# Refining a nanobody against LSm3

The target is the U6 snRNA-associated Sm-like protein LSm3, a subunit of ring-shaped RNA-binding complexes in eukaryotes. Its site lies mostly on beta strands, where methionine, isoleucine and tyrosine side chains sit among charged neighbours.

Target sequence: MGDKSNGNQERGQIAQPLDLVRLSLDERIYVKMRGDRELRGVLHAYDQHMNMILGEVEEIATIVDLDSPNPDQVQKVSRNIDMMYVRGDGVILVSPPMKA

Starting nanobody: EVQLQASGGGFVQPGGSLRLSCAASGYLSPDYAVGWFRQAPGKEREFVSAIVRSDDDITYYADSVKGRFTISRDNSKNTVYLQMNSLRAEDTATYYCAPIGESGFSGYGGSYNYWGQGTQVTVSS

Computed backbone of the complex, before any changes:
Amino acid sequence: MGDKSNGNQERGQIAQPLDLVRLSLDERIYVKMRGDRELRGVLHAYDQHMNMILGEVEEIATIVDLDSPNPDQVQKVSRNIDMMYVRGDGVILVSPPMKA
Amino acid sequence: EVQLQASGGGFVQPGGSLRLSCAASGYLSPDYAVGWFRQAPGKEREFVSAIVRSDDDITYYADSVKGRFTISRDNSKNTVYLQMNSLRAEDTATYYCAPIGESGFSGYGGSYNYWGQGTQVTVSS
């Protein structure tokens, strides 16, 4: 029976690792995923396990192009996704996006 | 593949209640969550609520509806419900339900129109 918080809520207090995610609610965020996938999207909801609902998502996959003139060069392939459920166990990093 | 149909909209006075239904008309994968979204005229579509399949039925709500709306599911009917209470004029919109996958539309190049026609909710005296 927990002190699981009531979703998107506790006023003013920053004591938990998820405080940065809480402050990003309804903002466009960056999520680095396992498997060389990066996501940018609007954070609609999250929970204490870093499961997230993202909207207006741009997904970027990074692949190595061995035929490139620079062998360390990578290629990025993107697609747009209207809405996405992200499992927290696949998340490496969450941050606000660079200002654009 | 899954097709979802939203229904149950109508006209209601402020303070009233409606229950929307989102019924699957085919296979609903256990890996999909179901979300409710709404769009008012001249505005972008916004997230309302979601229910994620799990043993515990994890639910999510937008701040603007938290405490007033309740999402639930009935596994025997392949149906998700949105109970809307204490309705306000600002809740007026077309409501849509859509599946939400863990990796979106799995694989590159896949794209589905999950939104359908929606169901109109109008809150006015």

All structures and binding effects here are predicted by a model, so experiments could show something different. Numbering runs sequentially along each chain and follows no antibody scheme.

Initially, binder framework residues Phe37, Phe47 and Tyr60 cover a surface that includes target Ile53 and Met83. The binder's third complementarity-determining loop, CDR3, runs along target Met83 to Arg87. Each variant is made from the template, meaning the best design so far, and every mutation is in the binder.

## Variant 1

In CDR3, mutating glycine 101 to proline and glycine 104 to proline gives a far superior design by the score, and it becomes the template. Pro101 keeps the backbone hydrogen bond to target Tyr85. As the pose shifts, Pro104 rests against target Arg37, whereas the glycine only grazed target Ile81, Met83 and Met84. Prolines restrict backbone motion and may hold the loop in a suitable shape, though neither can be credited alone.

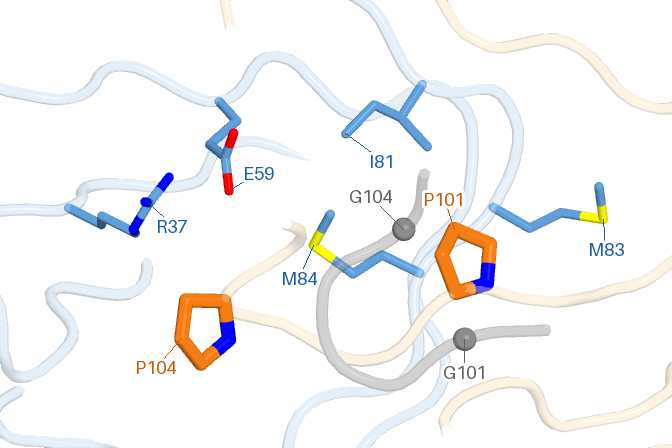
Prolines replacing glycines 101 and 104 near target Arg37, Ile81 and Met84, with old side chains gray, new ones orange and target residues blue. Dashes in these pictures mark polar contacts in a single prediction; the text goes by what most predictions agree on, which may be fewer bonds.

## Variant 2

Serine 103 to alanine is superior by the score and is carried forward. This CDR3 position still touches target Met84 and pairs with the backbone of target Tyr85, and it adds a backbone hydrogen bond to target Arg87. Losing the hydroxyl probably suits the nonpolar surroundings.

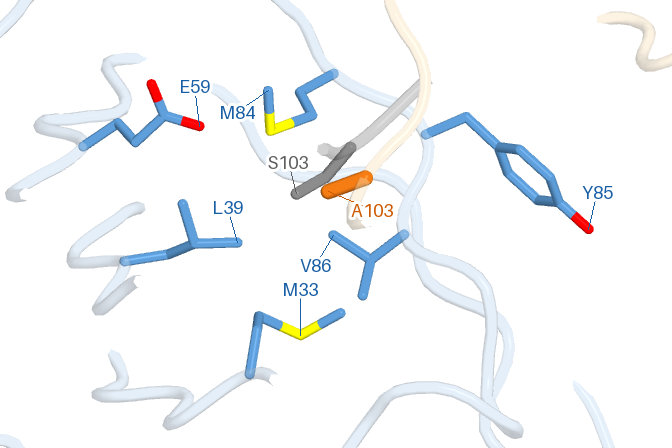
Serine 103 to alanine among target Met33, Leu39, Met84 and Tyr85.

## Variant 3

Changing phenylalanine 105 to serine leaves the score about level, so the template stays. The ring lay against target Arg87; in a shifted pose, serine hydrogen-bonds to target Arg37, Glu59 and Arg79. Losses elsewhere, including the salt bridge from binder Arg45 to target Asp82, may cancel that gain.

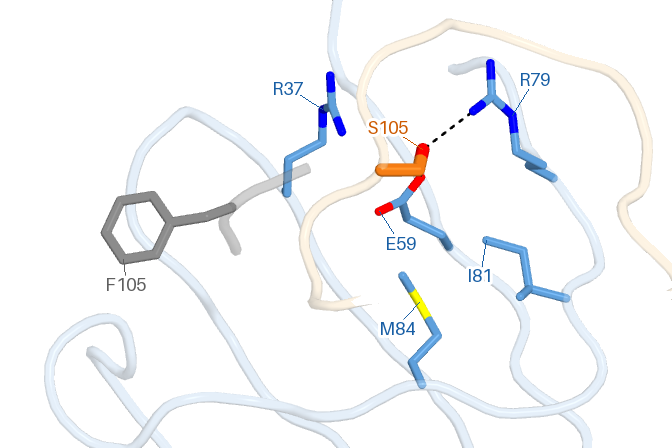
Phenylalanine 105 to serine near target Arg37, Glu59 and Arg79, with the old binder laid onto the new pose.

## Variant 4

Isoleucine 58 to methionine in CDR2, together with alanine 103 to methionine, is inferior by the score. Position 58 makes little contact in either form. Met103 keeps its backbone bonds and reaches further, to target Arg37, Leu39, Glu59 and Val86, while binder Pro101 and Pro104 each lose a contact. The longer side chain may displace the loop, although its effect is not isolated.

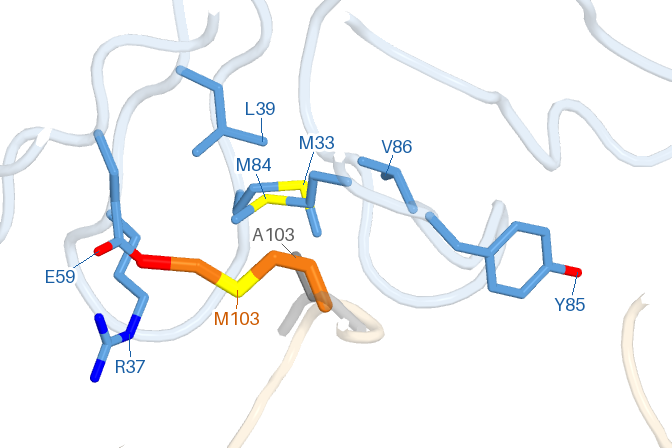
Alanine 103 to methionine among target Arg37, Leu39, Glu59 and Val86.

## Variant 5

This variant combines valine 52 to aspartate, phenylalanine 105 to asparagine and asparagine 113 to leucine, and by the score it is far inferior. In the template, these positions touch target Tyr85, Arg87 and the Asn80 to Asp82 stretch, respectively. The variant cannot be placed reliably, so its contacts are unknown. A charge beside target Tyr85 or the loss of binder Asn113's hydrogen bonds could each contribute.

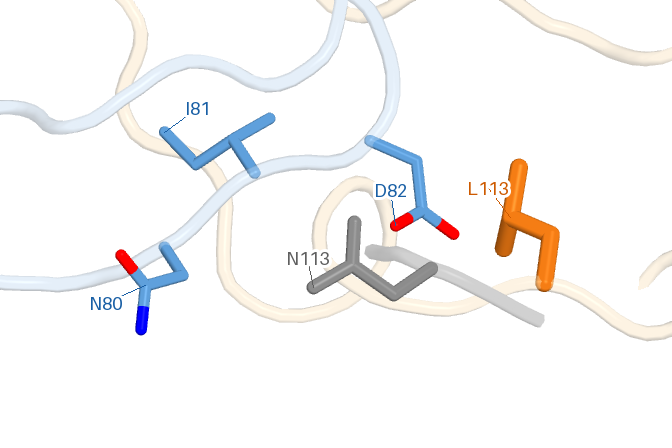
Asparagine 113 to leucine beside target Asn80, Ile81 and Asp82.

## Variant 6

On its own, isoleucine 100 to aspartate proves far inferior by the score. Ile100, early in CDR3, sits against target Met83, and with aspartate no dependable pose emerges. The likely cause is the cost of burying a carboxylate against a hydrophobic surface.

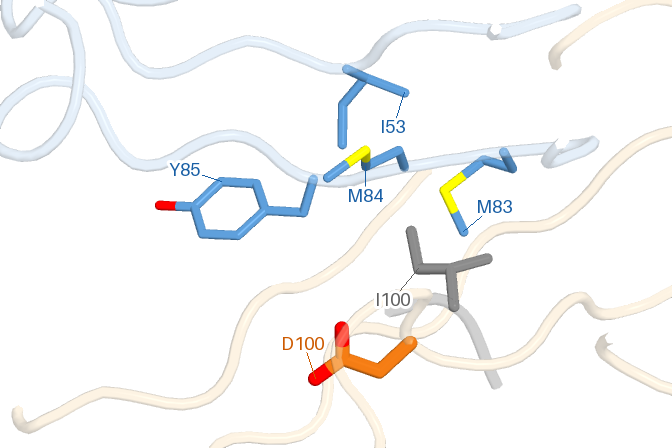
Isoleucine 100 to aspartate near target Ile53, Met83, Met84 and Tyr85.

## Variant 7

Phenylalanine 105 to serine returns alongside glycine 109 to serine and glycine 110 to arginine. The result is superior by the score and becomes the template. Neither glycine had a steady contact, but in the shifted pose Ser109 hydrogen-bonds to target Arg37 and Glu59, and through backbone to target Arg79. Ser105 and Arg110 only brush the target, while binder Ile100 gains contact with target Ile53 and Tyr85. The new polar network is a plausible explanation, though the mutations arrive together.

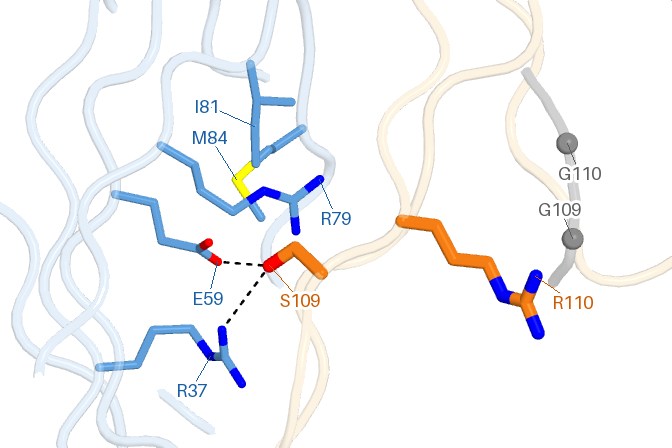
Glycine 109 to serine and glycine 110 to arginine near target Arg37, Glu59 and Arg79, with the old binder overlaid on the new pose.

## Variant 8

With alanine 103 to leucine, the design is inferior by the score. Leucine keeps alanine's contacts and adds target Arg37 and Leu39, but binder Pro104 stops packing against that arginine. As with methionine, extra bulk here seems to disturb neighbouring contacts.

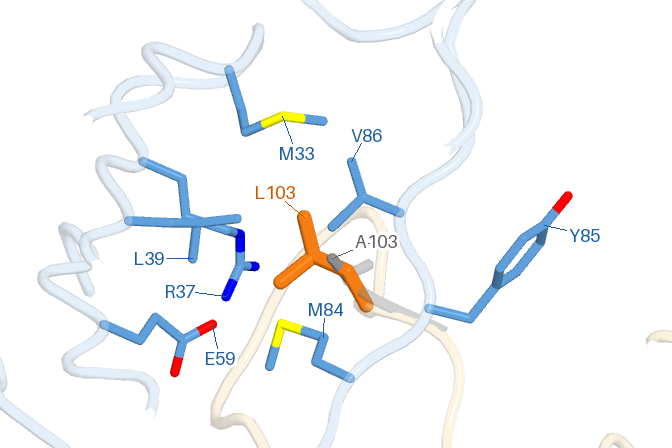
Alanine 103 to leucine among target Met33, Arg37, Leu39 and Met84.

## Variant 9

Serine 111 to threonine is comparable by the score and is not kept. Threonine turns a glancing contact with target Ile81 into closer packing, but this part of CDR3 apparently gains little from an extra methyl group.

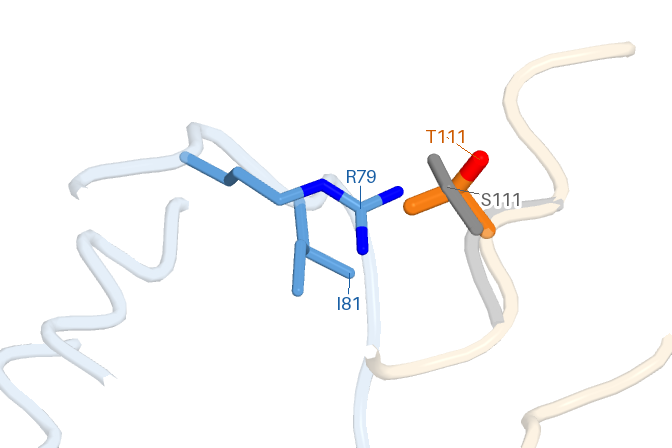
Serine 111 to threonine beside target Arg79 and Ile81.

## Variant 10

Together, alanine 50 to proline, serine 105 to tryptophan and tyrosine 108 to isoleucine are far inferior by the score. Position 50, in CDR2, still meets target Ile53, and Trp105 reaches target Arg87. However, Ile108 loses the tyrosine's packing against target Ile63 and Val77. The pose also shifts, separating binder Phe37 from target Met83. These losses may outweigh the new contacts.

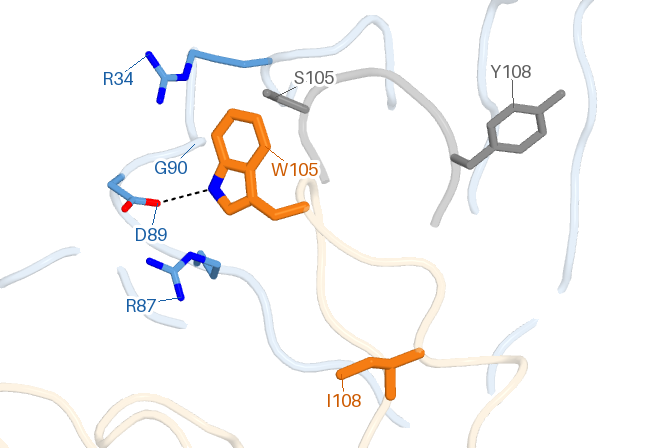
Tyrosine 108 to isoleucine and serine 105 to tryptophan, with target Arg34, Arg87 and Asp89 and the old binder overlaid on the new pose.

## Variant 11

The score is essentially unchanged by glutamate 102 to valine, and the template keeps glutamate. Both side chains lie against target Tyr85 and Arg87. Although Glu102 forms a salt bridge to that arginine in the starting design, its charge appears dispensable in this template.

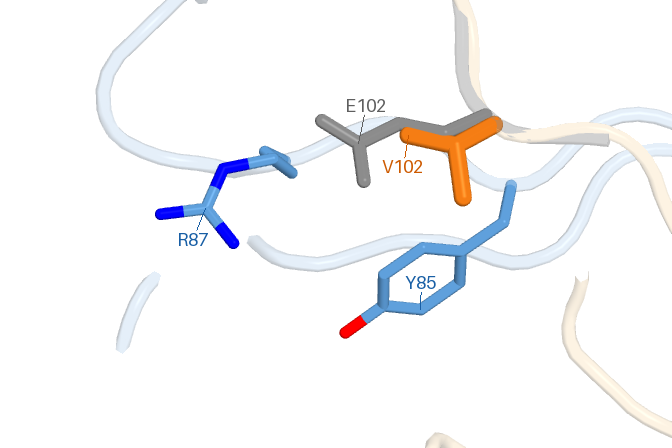
Glutamate 102 to valine beside target Tyr85 and Arg87.

## Variant 12

Mutating tyrosine 108 to tryptophan, serine 109 to arginine and asparagine 113 to aspartate yields an inferior design by the score. The pose moves, and Trp108 and Arg109 merely skim target Arg79, giving up the earlier packing and hydrogen bonds. Asn113 bonded to the backbone of target Asp82, whereas Asp113 brings a like charge near it. Any of these changes could be costly.

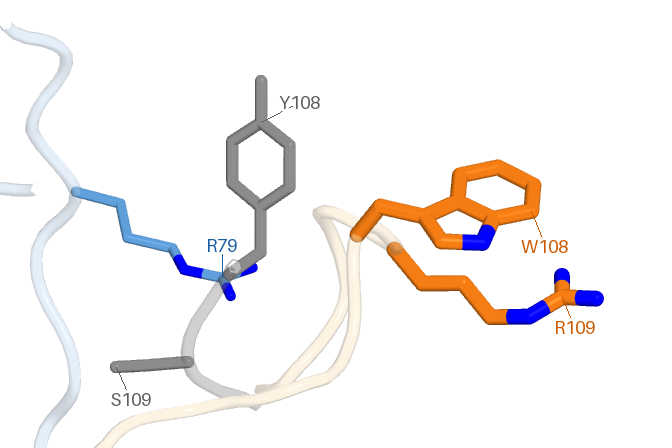
Tyrosine 108 to tryptophan and serine 109 to arginine near target Arg79, with the old binder overlaid on the new pose.

## Variant 13

Proline 101 to tyrosine, glycine 107 to tyrosine and tyrosine 108 to phenylalanine make a variant that is far inferior by the score. Tyr101 adds packing against target Ile81 and Met84 and a backbone bond to target Met83. Yet position 107 loses its backbone bond to target Arg37, and Phe108 leaves target Ile63 and Val77. Gains early in the loop seem unable to offset its loosening further along.

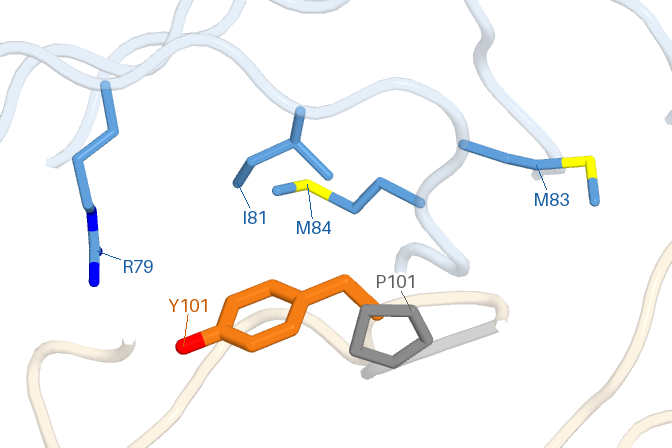
Proline 101 to tyrosine near target Arg79, Ile81, Met83 and Met84.

## Variant 14

Reverting serine 105 to phenylalanine is inferior by the score. Neither residue makes much contact, so direct interactions do not explain the result. Elsewhere, binder Ala98, Ile100 and Gly107 lose contacts with target Met83, Ile53 and Arg37, respectively. Since the opposite exchange is neutral in variant 3, serine's value probably depends on the loop that Ser109 and Arg110 help form.

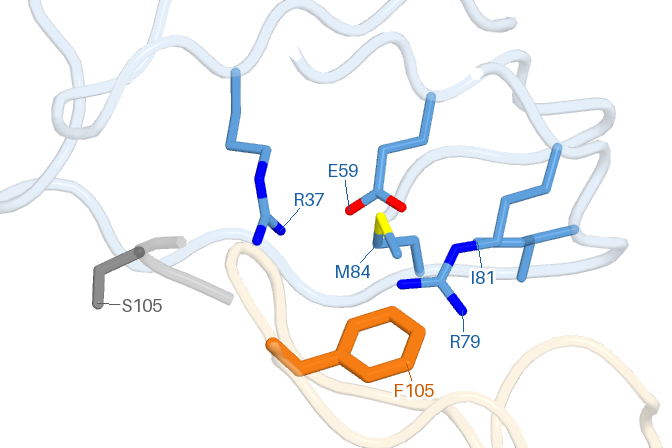
Serine 105 to phenylalanine near target Arg37, Glu59 and Arg79, with the old binder overlaid on the new pose.

## Variant 15

Combining proline 104 to glycine, tyrosine 108 to arginine and serine 109 to glycine is inferior by the score. Gly104 retains little of proline's contact with target Arg37, and positions 108 and 109 lose all steady contact. The added glycines may also make the loop too flexible.

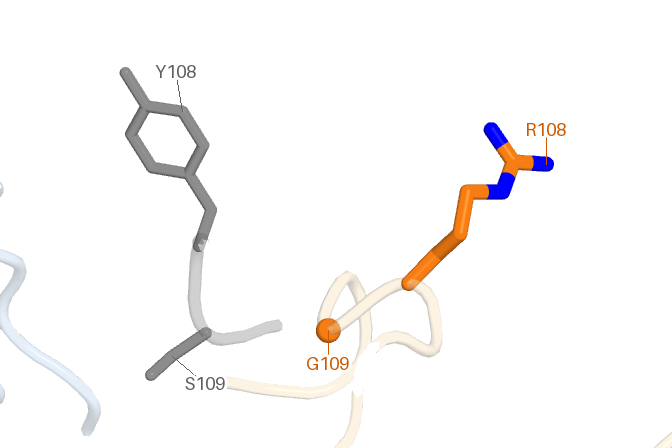
Serine 109 to glycine and tyrosine 108 to arginine, with the old binder overlaid on the new pose and no target residue close enough to draw.

## Variant 16

Serine 109 to arginine, paired with serine 111 to glutamate, comes out inferior by the score. Neither new residue holds a steady contact. Binder Ser105 takes over hydrogen bonding to target Glu59 and Arg79, but this apparently falls short, perhaps because positions 104 and 109 both lose their bonds to target Arg37.

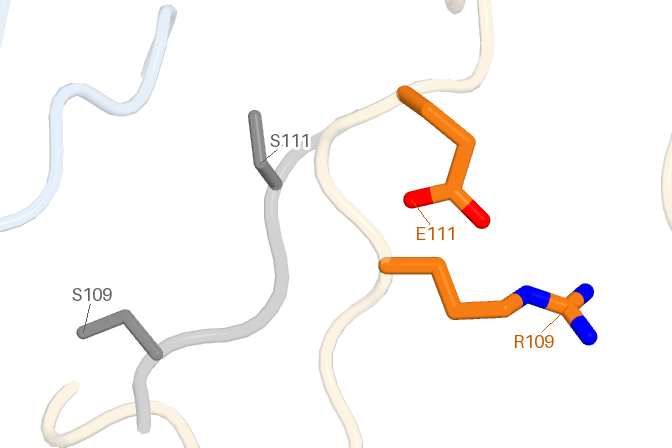
Serine 109 to arginine and serine 111 to glutamate, with the old binder overlaid on the new pose and no target residue within drawing range.

## Variant 17

Alanine 50 to methionine with tyrosine 108 to serine is, by the score, far inferior. Met50 keeps contact with target Ile53 and adds target Tyr85, but Ser108 loses the tyrosine's packing, and binder Ala98 and Ile100 lose contacts too. Crowding at position 50 and removal of the ring are both possible causes.

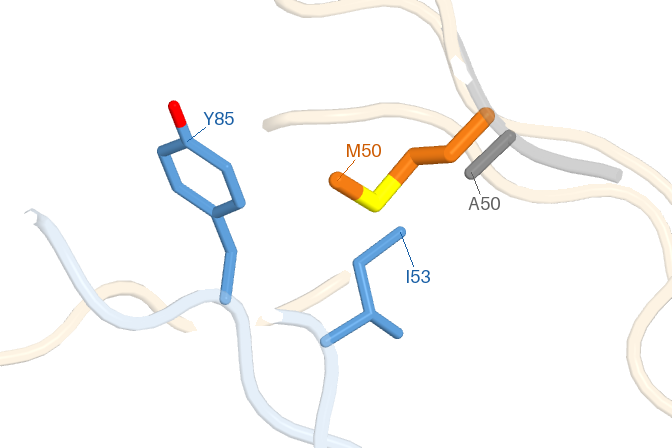
Alanine 50 to methionine beside target Ile53 and Tyr85.

## What LSm3 wants from a binder

The best design is variant 7, far superior to the start by the score and with a confidently predicted interface. It carries Pro101, Ala103, Pro104, Ser105, Ser109 and Arg110, all in CDR3.

Final nanobody: EVQLQASGGGFVQPGGSLRLSCAASGYLSPDYAVGWFRQAPGKEREFVSAIVRSDDDITYYADSVKGRFTISRDNSKNTVYLQMNSLRAEDTATYYCAPIPEAPSSGYSRSYNYWGQGTQVTVSS

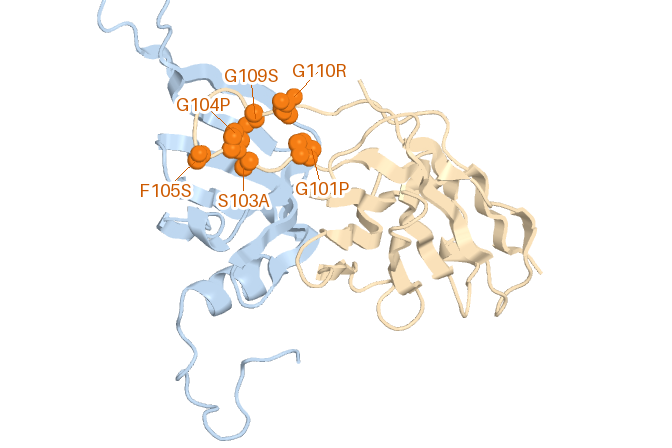
The final complex, with the target pale blue, the binder pale orange and side chains that differ from the start as orange spheres.

The predictions favor hydrophobic cover for target Ile53, Met83 and Tyr85, supplied by binder Ile100 with Phe37, Phe47, Val52 and Tyr60. Beside this core, CDR3 pairs with the backbone of target Tyr85. The loop does best with the proline pair at 101 and 104 and a small nonpolar alanine at 103, while positions 102 and 111 tolerate the substitutions tried.

Further along, the favored binder has serine at 105, Tyr108 against target Ile63 and Val77, and a small polar Ser109 bonding to target Arg37, Glu59 and Arg79. Neutral binder Asn113 meets target Asp82. Every variant that replaces Tyr108, Ser109 or Asn113 is inferior, though always with other mutations present.

The predictions argue against aspartate at binder position 100, bulk at 103 and, in the final loop, phenylalanine at 105. Acidic residues at 52 and 113 are also suspect, on less direct evidence. A larger side chain is best avoided when its added contacts come at the expense of those the rest of the loop already makes.